Engineer: How does a binder cover exposed hydrophobic side chains while satisfying the charged and polar groups beside them? That is the problem at this site on a bacterial TerB family tellurite resistance protein.

The target is: MEYTFQQKIAVMRILLDIIHADGIIDARETFFFNKLKEKFELQDEDHELVKSKNSLIALSQIKLLSDEQKADFAGLMSDMIIVDEDINVNEVTIYNIVSEFCGINISFEETTGKEHISVCTRS

The starting minibinder, of 67 residues, is: NPSEKEETEEQIKINQNFMRRRLTRAKSKKQLRLRIKAFEAFIKTVDPREKDIFNALLDEFRALLLQ

Backbone model:
């Protein structure tokens, strides 16, 4: 899925909010975040843009994404939430608030009930 | 270009209304606490004056947790 630079910063800002939802830092979520940052080709300077990005402005920018981009973003949020195999209720609360603010009509249950790992089907 | 660090008075009002709606619709003190915590995360990066506005709103709902 393709995002513009500003869309990448907004996406990463909200994912950072999920990581920090309860003040407990999980190493697997941090690893997922850093791998996505590498995939987005974000530099060290760009990380400072993520850290300082206004989260409410980021949500407004995510609201303007295409339906395909919104579905991909919902998948990114749920992949991060499930990465440690212990679904955190604080992070699901953030997912629900973000999806409502941004007009993402995919419930957390729908994201976890869909097969996100297309290359790793049992077949 | 509008500053990403500033929000207009109208945008602040829209955000306040969204936050109030979600906080009011909480079905339990547990759900209310979770939603307050989520909004605390979202407002960490807003400008200080705007943060004061949003924290004042959160304080109304924090008081309900003390009942």
């Amino acid at each position: 899925m393709e995002y513009t630079f500003q869309q990448k910063i907004a996406v990463m800002r909200i994912l950072l909010d999920i990581i920090h939802a309860d003040g407990i830092i999980d190493a697997r979520e941090t690893f997922f975040f850093n791998k996505l940052k590498e995939k987005f080709e974000l530099q060290d300077e760009d990380h400072e843009l993520v850290k300082s990005k206004n989260s409410l402005i980021a949500l407004s920018q995510i609201k303007l994404l295409s339906d395909e981009q919104k579905a991909d973003f919902a998948g990114l949020m749920s992949d991060m939430i499930i990465v440690d195999e212990d679904i955190n209720v604080n992070e699901v609360t953030i997912y629900n608030i973000v999806s409502e603010f941004c007009g993402i009509n995919i419930s957390f249950e729908e994201t976890t009930g869909k097969e996100h790992i297309s290359v790793c089907t049992r077949s | 270009n509008p500053s990403e660090k500033e929000e207009t008075e109208e945008q602040i009002k829209i955000n306040q209304n969204f936050m109030r709606r979600r906080l009011t619709r909480a079905k339990s003190k547990k759900q209310l606490r979770l939603r307050i915590k989520a909004f605390e995360a979202f407002i960490k990066t807003v400008d200080p004056r705007e943060k004061d506005i949003f924290n004042a709103l959160l304080d109304e709902f924090r008081a309900l947790l003390l009942q």

Analyst: Every structure and outcome here is predicted, and none is measured. Each round compares one substitution in the binder with the parent, the best design so far.

Engineer: What happens with leucine in place of Phe42?

Analyst: Phe42, on binder helix 2, rests against the target's Asp17, Ser55, Ile94, Ile97 and Val98. The variant ranks far lower, with no reliable bound arrangement. Leucine is also hydrophobic, but probably cannot fill the space that a broad, flat ring occupies.

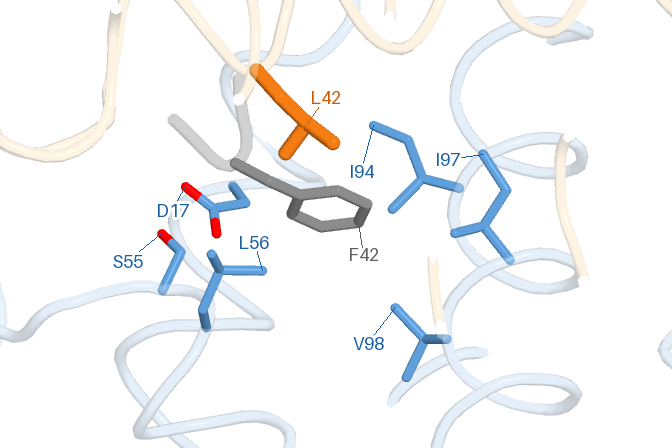
Leucine (orange) in place of Phe42 (gray), with target residues including Asp17, Ile94, Ile97 and Val98 in blue. These views use one predicted model apiece and draw its polar contacts as dashes; some don't hold up in repeat predictions, and the text doesn't count them.

Engineer: And glutamate in place of Val46?

Analyst: This loop valine touches the target's Asn54 and Leu56. Glutamate makes a much poorer predicted binder, whose position is uncertain. Pressing a carboxylate against leucine likely strips its water without compensation.

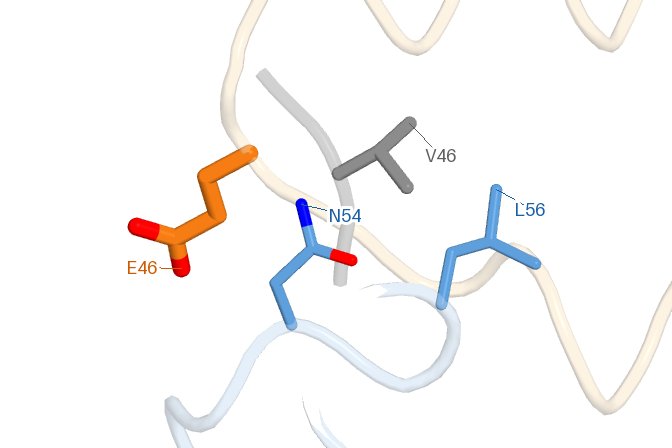
Glutamate in place of Val46, overlaid on the parent's pose beside target Asn54 and Leu56.

Engineer: What about asparagine in place of Thr45?

Analyst: In the same loop, Thr45 hydrogen-bonds to the target backbone at Lys53 and Ser55, and to the Ser55 side chain. The design falls far below the parent and has no convincing docked structure. Asparagine's longer amide presumably cannot reproduce the hydroxyl's bonding geometry.

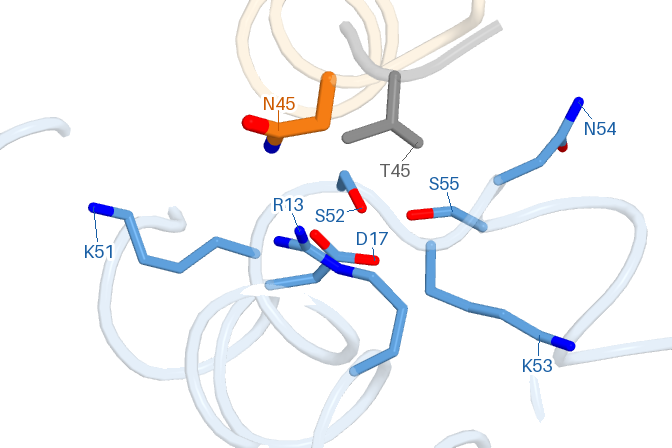
Asparagine in place of Thr45, overlaid on the parent's pose near target Lys53, Asn54 and Ser55.

Engineer: How does tyrosine in place of Arg21 fare?

Analyst: Arg21, on binder helix 1, has no lasting contact with the target. Tyrosine ranks much lower, and the complex becomes uncertain. The contacts do not explain this loss.

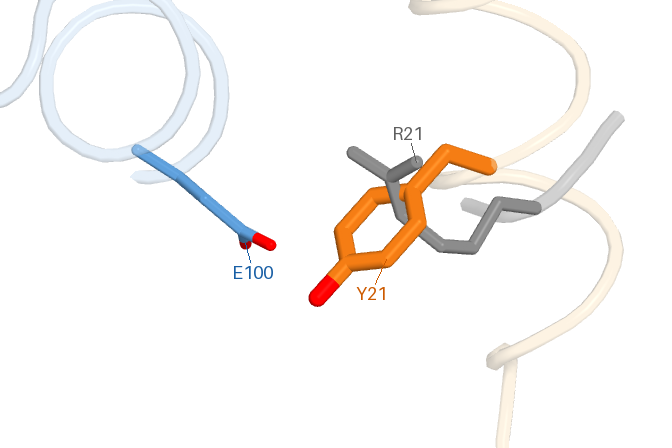
Tyrosine in place of Arg21, with target Glu100.

Engineer: What does glutamine in place of Ala38 do?

Analyst: Ala38, on helix 2, just grazes the target's Thr93, Ile94 and Ile97. This is a far poorer predicted binder, lacking a dependable placement. There may be too little room against that target helix for a larger side chain.

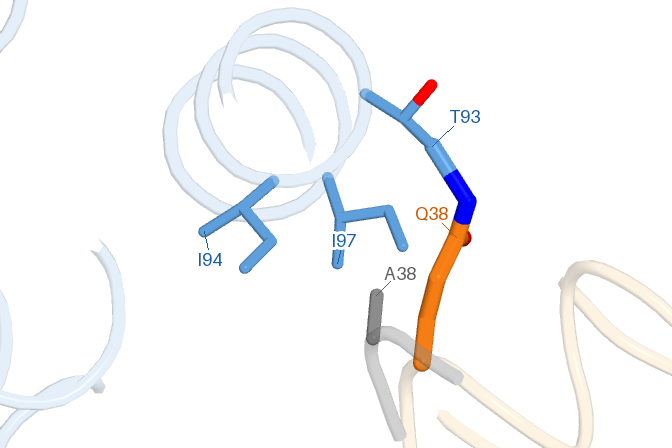
Glutamine in place of Ala38, with target Thr93, Ile94 and Ile97.

Engineer: And glutamine in place of Ala41?

Analyst: A turn further along, Ala41 lightly brushes the target's Asp17 and Ser55. The variant ranks far higher and becomes the parent. Gln41 lies against target Asp17 and His20, suggesting that its amide reaches a polar patch that alanine leaves mostly uncovered.

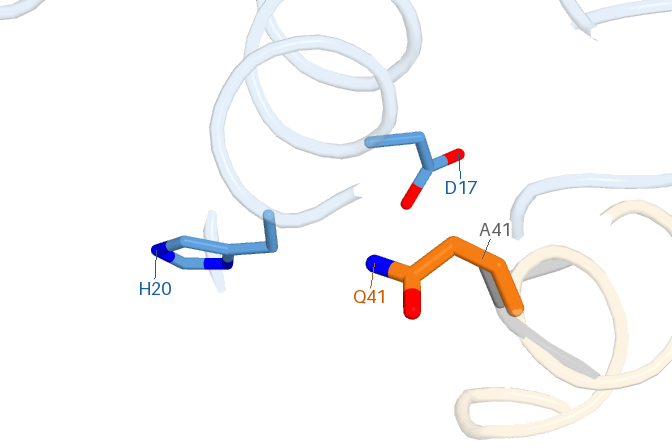
Glutamine in place of Ala41, with target Asp17 and His20.

Engineer: What comes of methionine in place of Phe18?

Analyst: From helix 1, Phe18 covers the target's Ile97, Glu100 and Phe101. Methionine gives a much poorer predicted binder. It keeps only the Phe101 contact, so the ring's breadth seems necessary to span this patch.

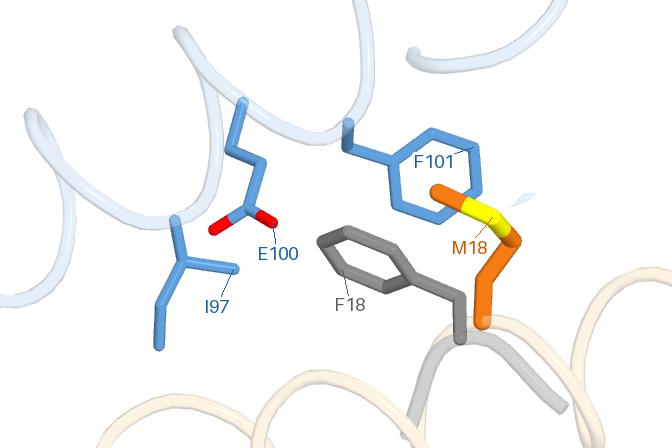
Methionine in place of Phe18, with target Ile97, Glu100 and Phe101.

Engineer: How about arginine in place of Gln41?

Analyst: Gln41 meets the target's Asp17 and His20. With arginine the design ranks far lower, and no bound pose is trustworthy. Although its charge could complement the aspartate, arginine may be too long and bulky for this spot.

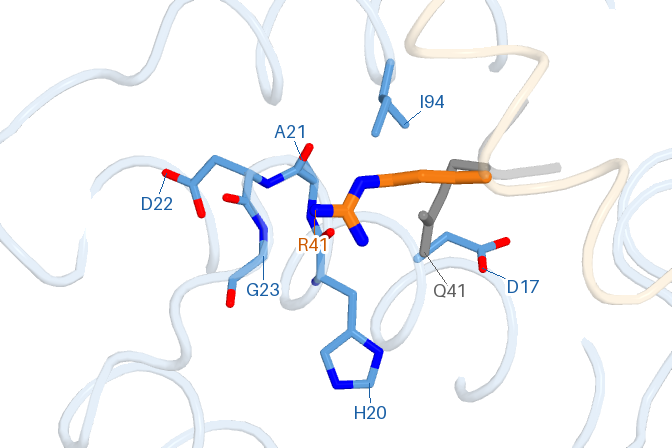
Arginine in place of Gln41, overlaid on the parent's pose near target Asp17, His20 and Asp22.

Engineer: And isoleucine in place of Ala38?

Analyst: The alanine still only skims the target's Thr93, Ile94 and Ile97. Isoleucine ranks much lower. It does pack against those residues, but binder Phe42 trades target Ile97 and Val98 for Leu56 and Leu59. Binder Leu34 also loses target Val89, while binder Asn15 gains target Phe101. As with glutamine here, bulk is the likely problem: a local gain in packing appears to displace the surrounding interface.

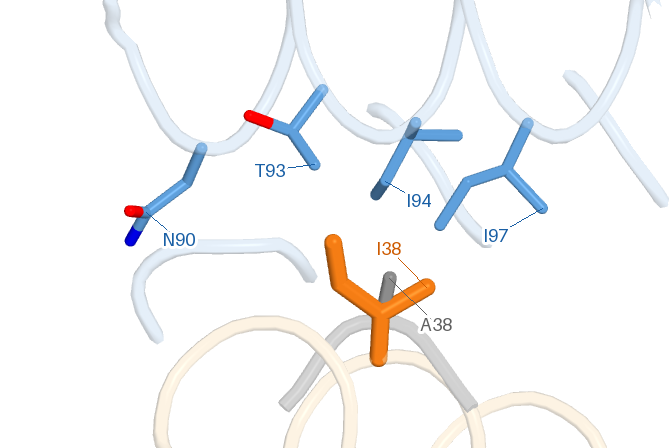
Isoleucine in place of Ala38, with target Asn90, Thr93, Ile94 and Ile97.

Engineer: What happens with methionine in place of Phe42?

Analyst: The ring sits among the target's Ile94, Ile97 and Val98, bordered by Asp17 and Ser55. The result is a far poorer predicted binder with no clear docking position. A flexible chain is probably an inadequate substitute for a rigid aromatic face.

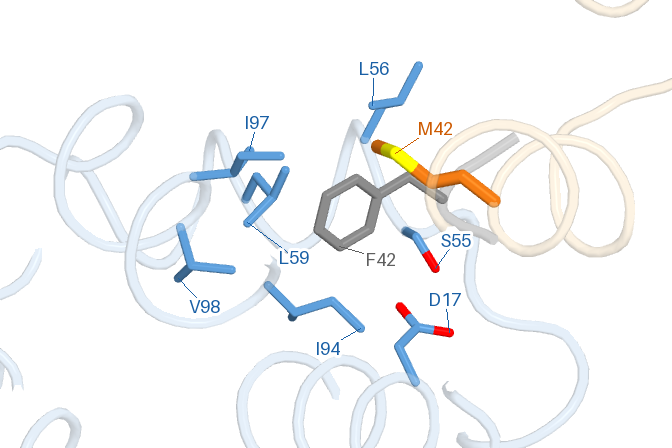
Methionine in place of Phe42, overlaid on the parent's pose near target Asp17, Ser55, Ile94, Ile97 and Val98.

Engineer: What about leucine in place of Glu7?

Analyst: Glu7, in the binder's N-terminal loop, has no consistent target partner. Leucine ranks higher and joins Gln41 in the parent. It settles against target Leu56 and Ile57, plausibly burying exposed hydrophobic surface. Elsewhere, binder Glu4 regains a salt bridge to target Lys53 that the starting design has, the backbone of binder Lys5 hydrogen-bonds to target Asn54, and binder Met19 reaches Leu56. Binder Gln11 loses its hydrogen bond to target Ser60.

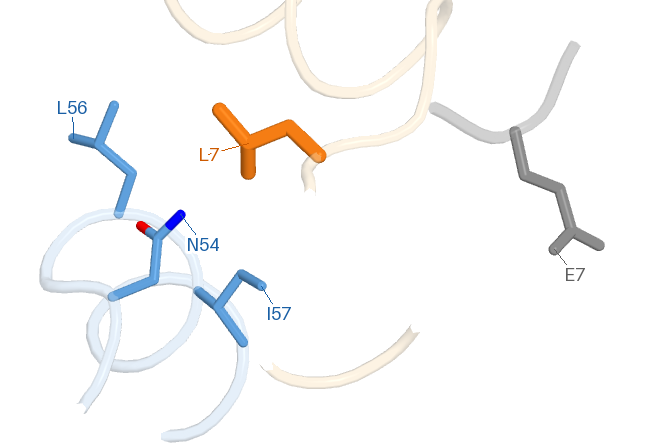
Leucine in place of Glu7, with the earlier binder overlaid on the new pose beside target Asn54, Leu56 and Ile57.

Engineer: How does leucine in place of Phe42 fare in this parent?

Analyst: Phe42 still contacts the target's Asp17, Ser55, Ile94, Ile97 and Val98. Leucine again ranks far lower, without a credible complex. The added loop contacts apparently cannot make up for losing the ring.

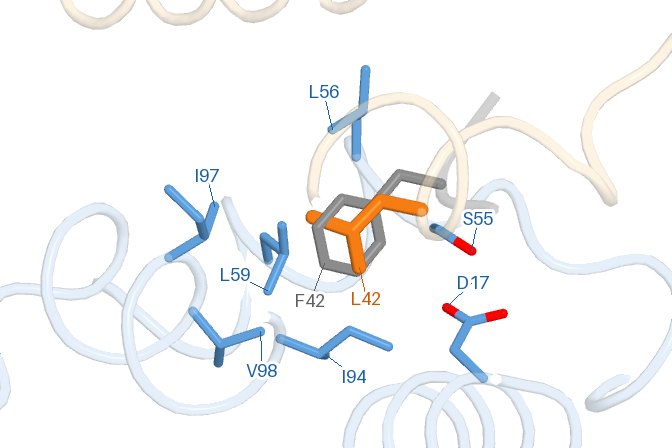
Leucine in place of Phe42, with target residues including Ser55, Ile94, Ile97 and Val98.

Engineer: And histidine in place of Leu34?

Analyst: Leu34, on helix 2, leans on the target's Val89 and Thr93. The two designs rank about level, so the parent keeps leucine. Histidine preserves those contacts and hydrogen-bonds to target Asn90, while binder Ile14 picks up target Phe101. The new bond may merely repay the cost of partly burying a polar ring.

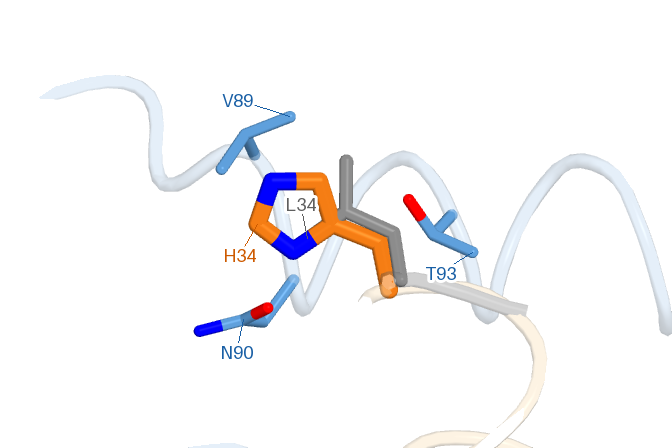
Histidine in place of Leu34, with target Val89, Asn90 and Thr93.

Engineer: What does tyrosine in place of Glu4 do?

Analyst: This loop glutamate forms the salt bridge with target Lys53. Tyrosine yields a much poorer predicted binder that cannot be placed with confidence. Losing the charge pair may contribute, as may the difficulty of fitting a large ring there.

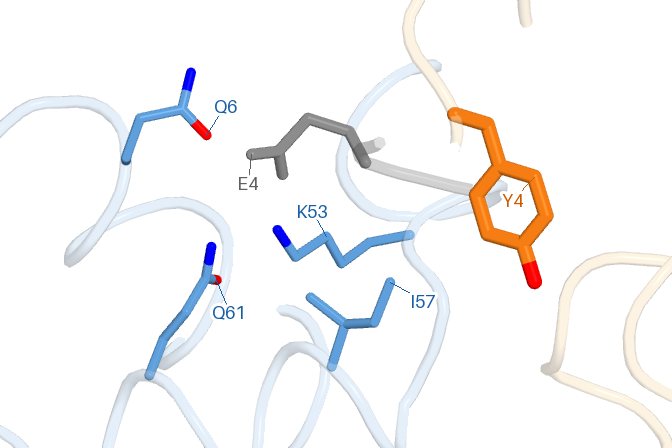
Tyrosine in place of Glu4, overlaid on the parent's pose near target Gln6, Lys53, Ile57 and Gln61.

Engineer: How about tyrosine in place of Asn15?

Analyst: Asn15, on helix 1, touches the target's Leu56 and Phe101. The substitution ranks far lower and leaves the binding mode unresolved. Those neighbours could suit an aromatic ring chemically, but the gap is probably too narrow.

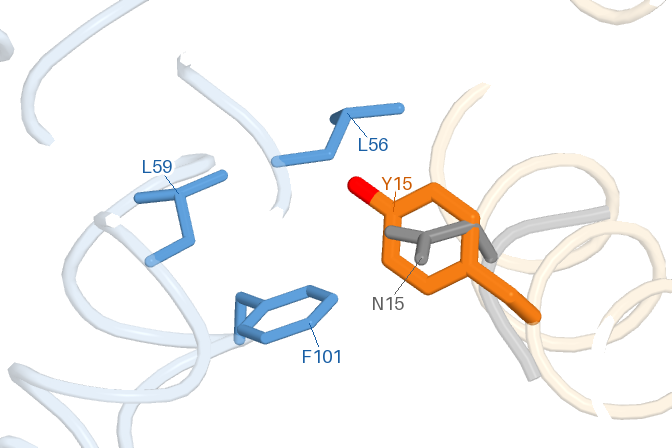
Tyrosine in place of Asn15, overlaid on the parent's pose near target Leu56, Leu59 and Phe101.

Engineer: And asparagine in place of Lys5?

Analyst: Lys5, in the N-terminal loop, hydrogen-bonds to target Asn54 through its own backbone. Asparagine makes a better predicted binder and is carried forward. It keeps that bond, adds hydrogen bonds to the target backbone at Ser52 and Asn54, and nestles against Lys53 and Asn54. The short amide seems to match this target loop well enough to outweigh the accompanying loss of binder Glu4's salt bridge.

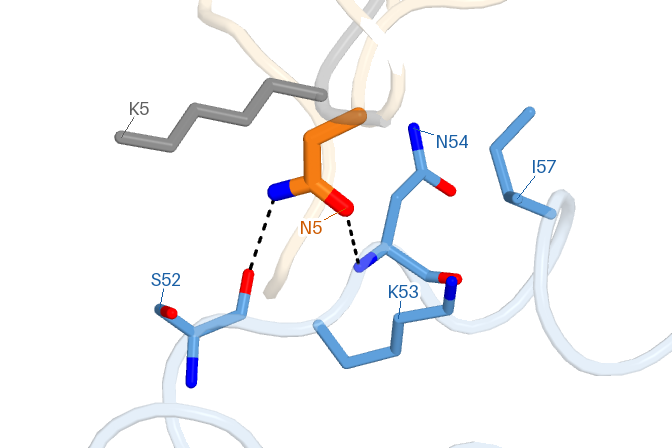
Asparagine in place of Lys5, with target Ser52, Lys53, Asn54 and Ile57.

Engineer: Which design ranks highest overall?

Analyst: The one combining Gln41, Leu7 and Asn5, which ranks far higher than the start and has a confidently predicted interface.

Its sequence is: NPSENELTEEQIKINQNFMRRRLTRAKSKKQLRLRIKAFEQFIKTVDPREKDIFNALLDEFRALLLQ

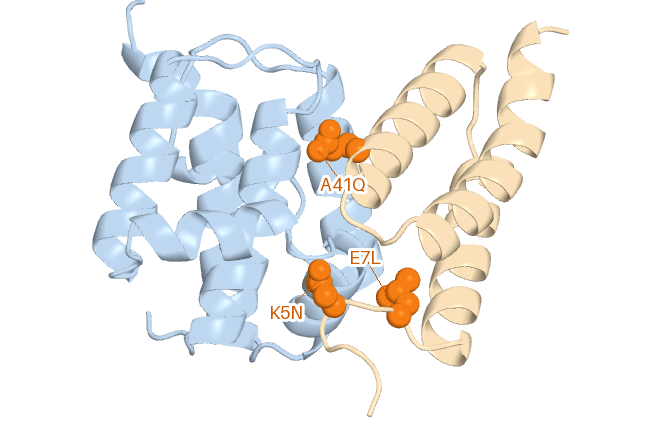
The whole final complex, with the target pale blue, the binder pale orange and the side chains that differ from the start as orange spheres.

Engineer: So what does this target want from a binder?

Analyst: The predictions favor phenylalanine at binder positions 18 and 42, covering the hydrophobic surface around target Ile97. They favor leucine at 7 and valine at 46 against target Leu56. Polar side chains need the right reach: asparagine at 5 and threonine at 45 for the target backbone around Asn54, and glutamine at 41, which hydrogen-bonds to target Asp17 in the final model. Binder Arg22 pairs with target Glu100, though no round tests it, and position 34 accepts leucine or histidine.

On the binder, the predictions argue against enlarging Ala38, exchanging either phenylalanine for a nonaromatic chain, or putting arginine at 41, asparagine at 45 or glutamate at 46. They also disfavor tyrosine at 4, 15 and 21, even though Arg21 has no steady partner on the target.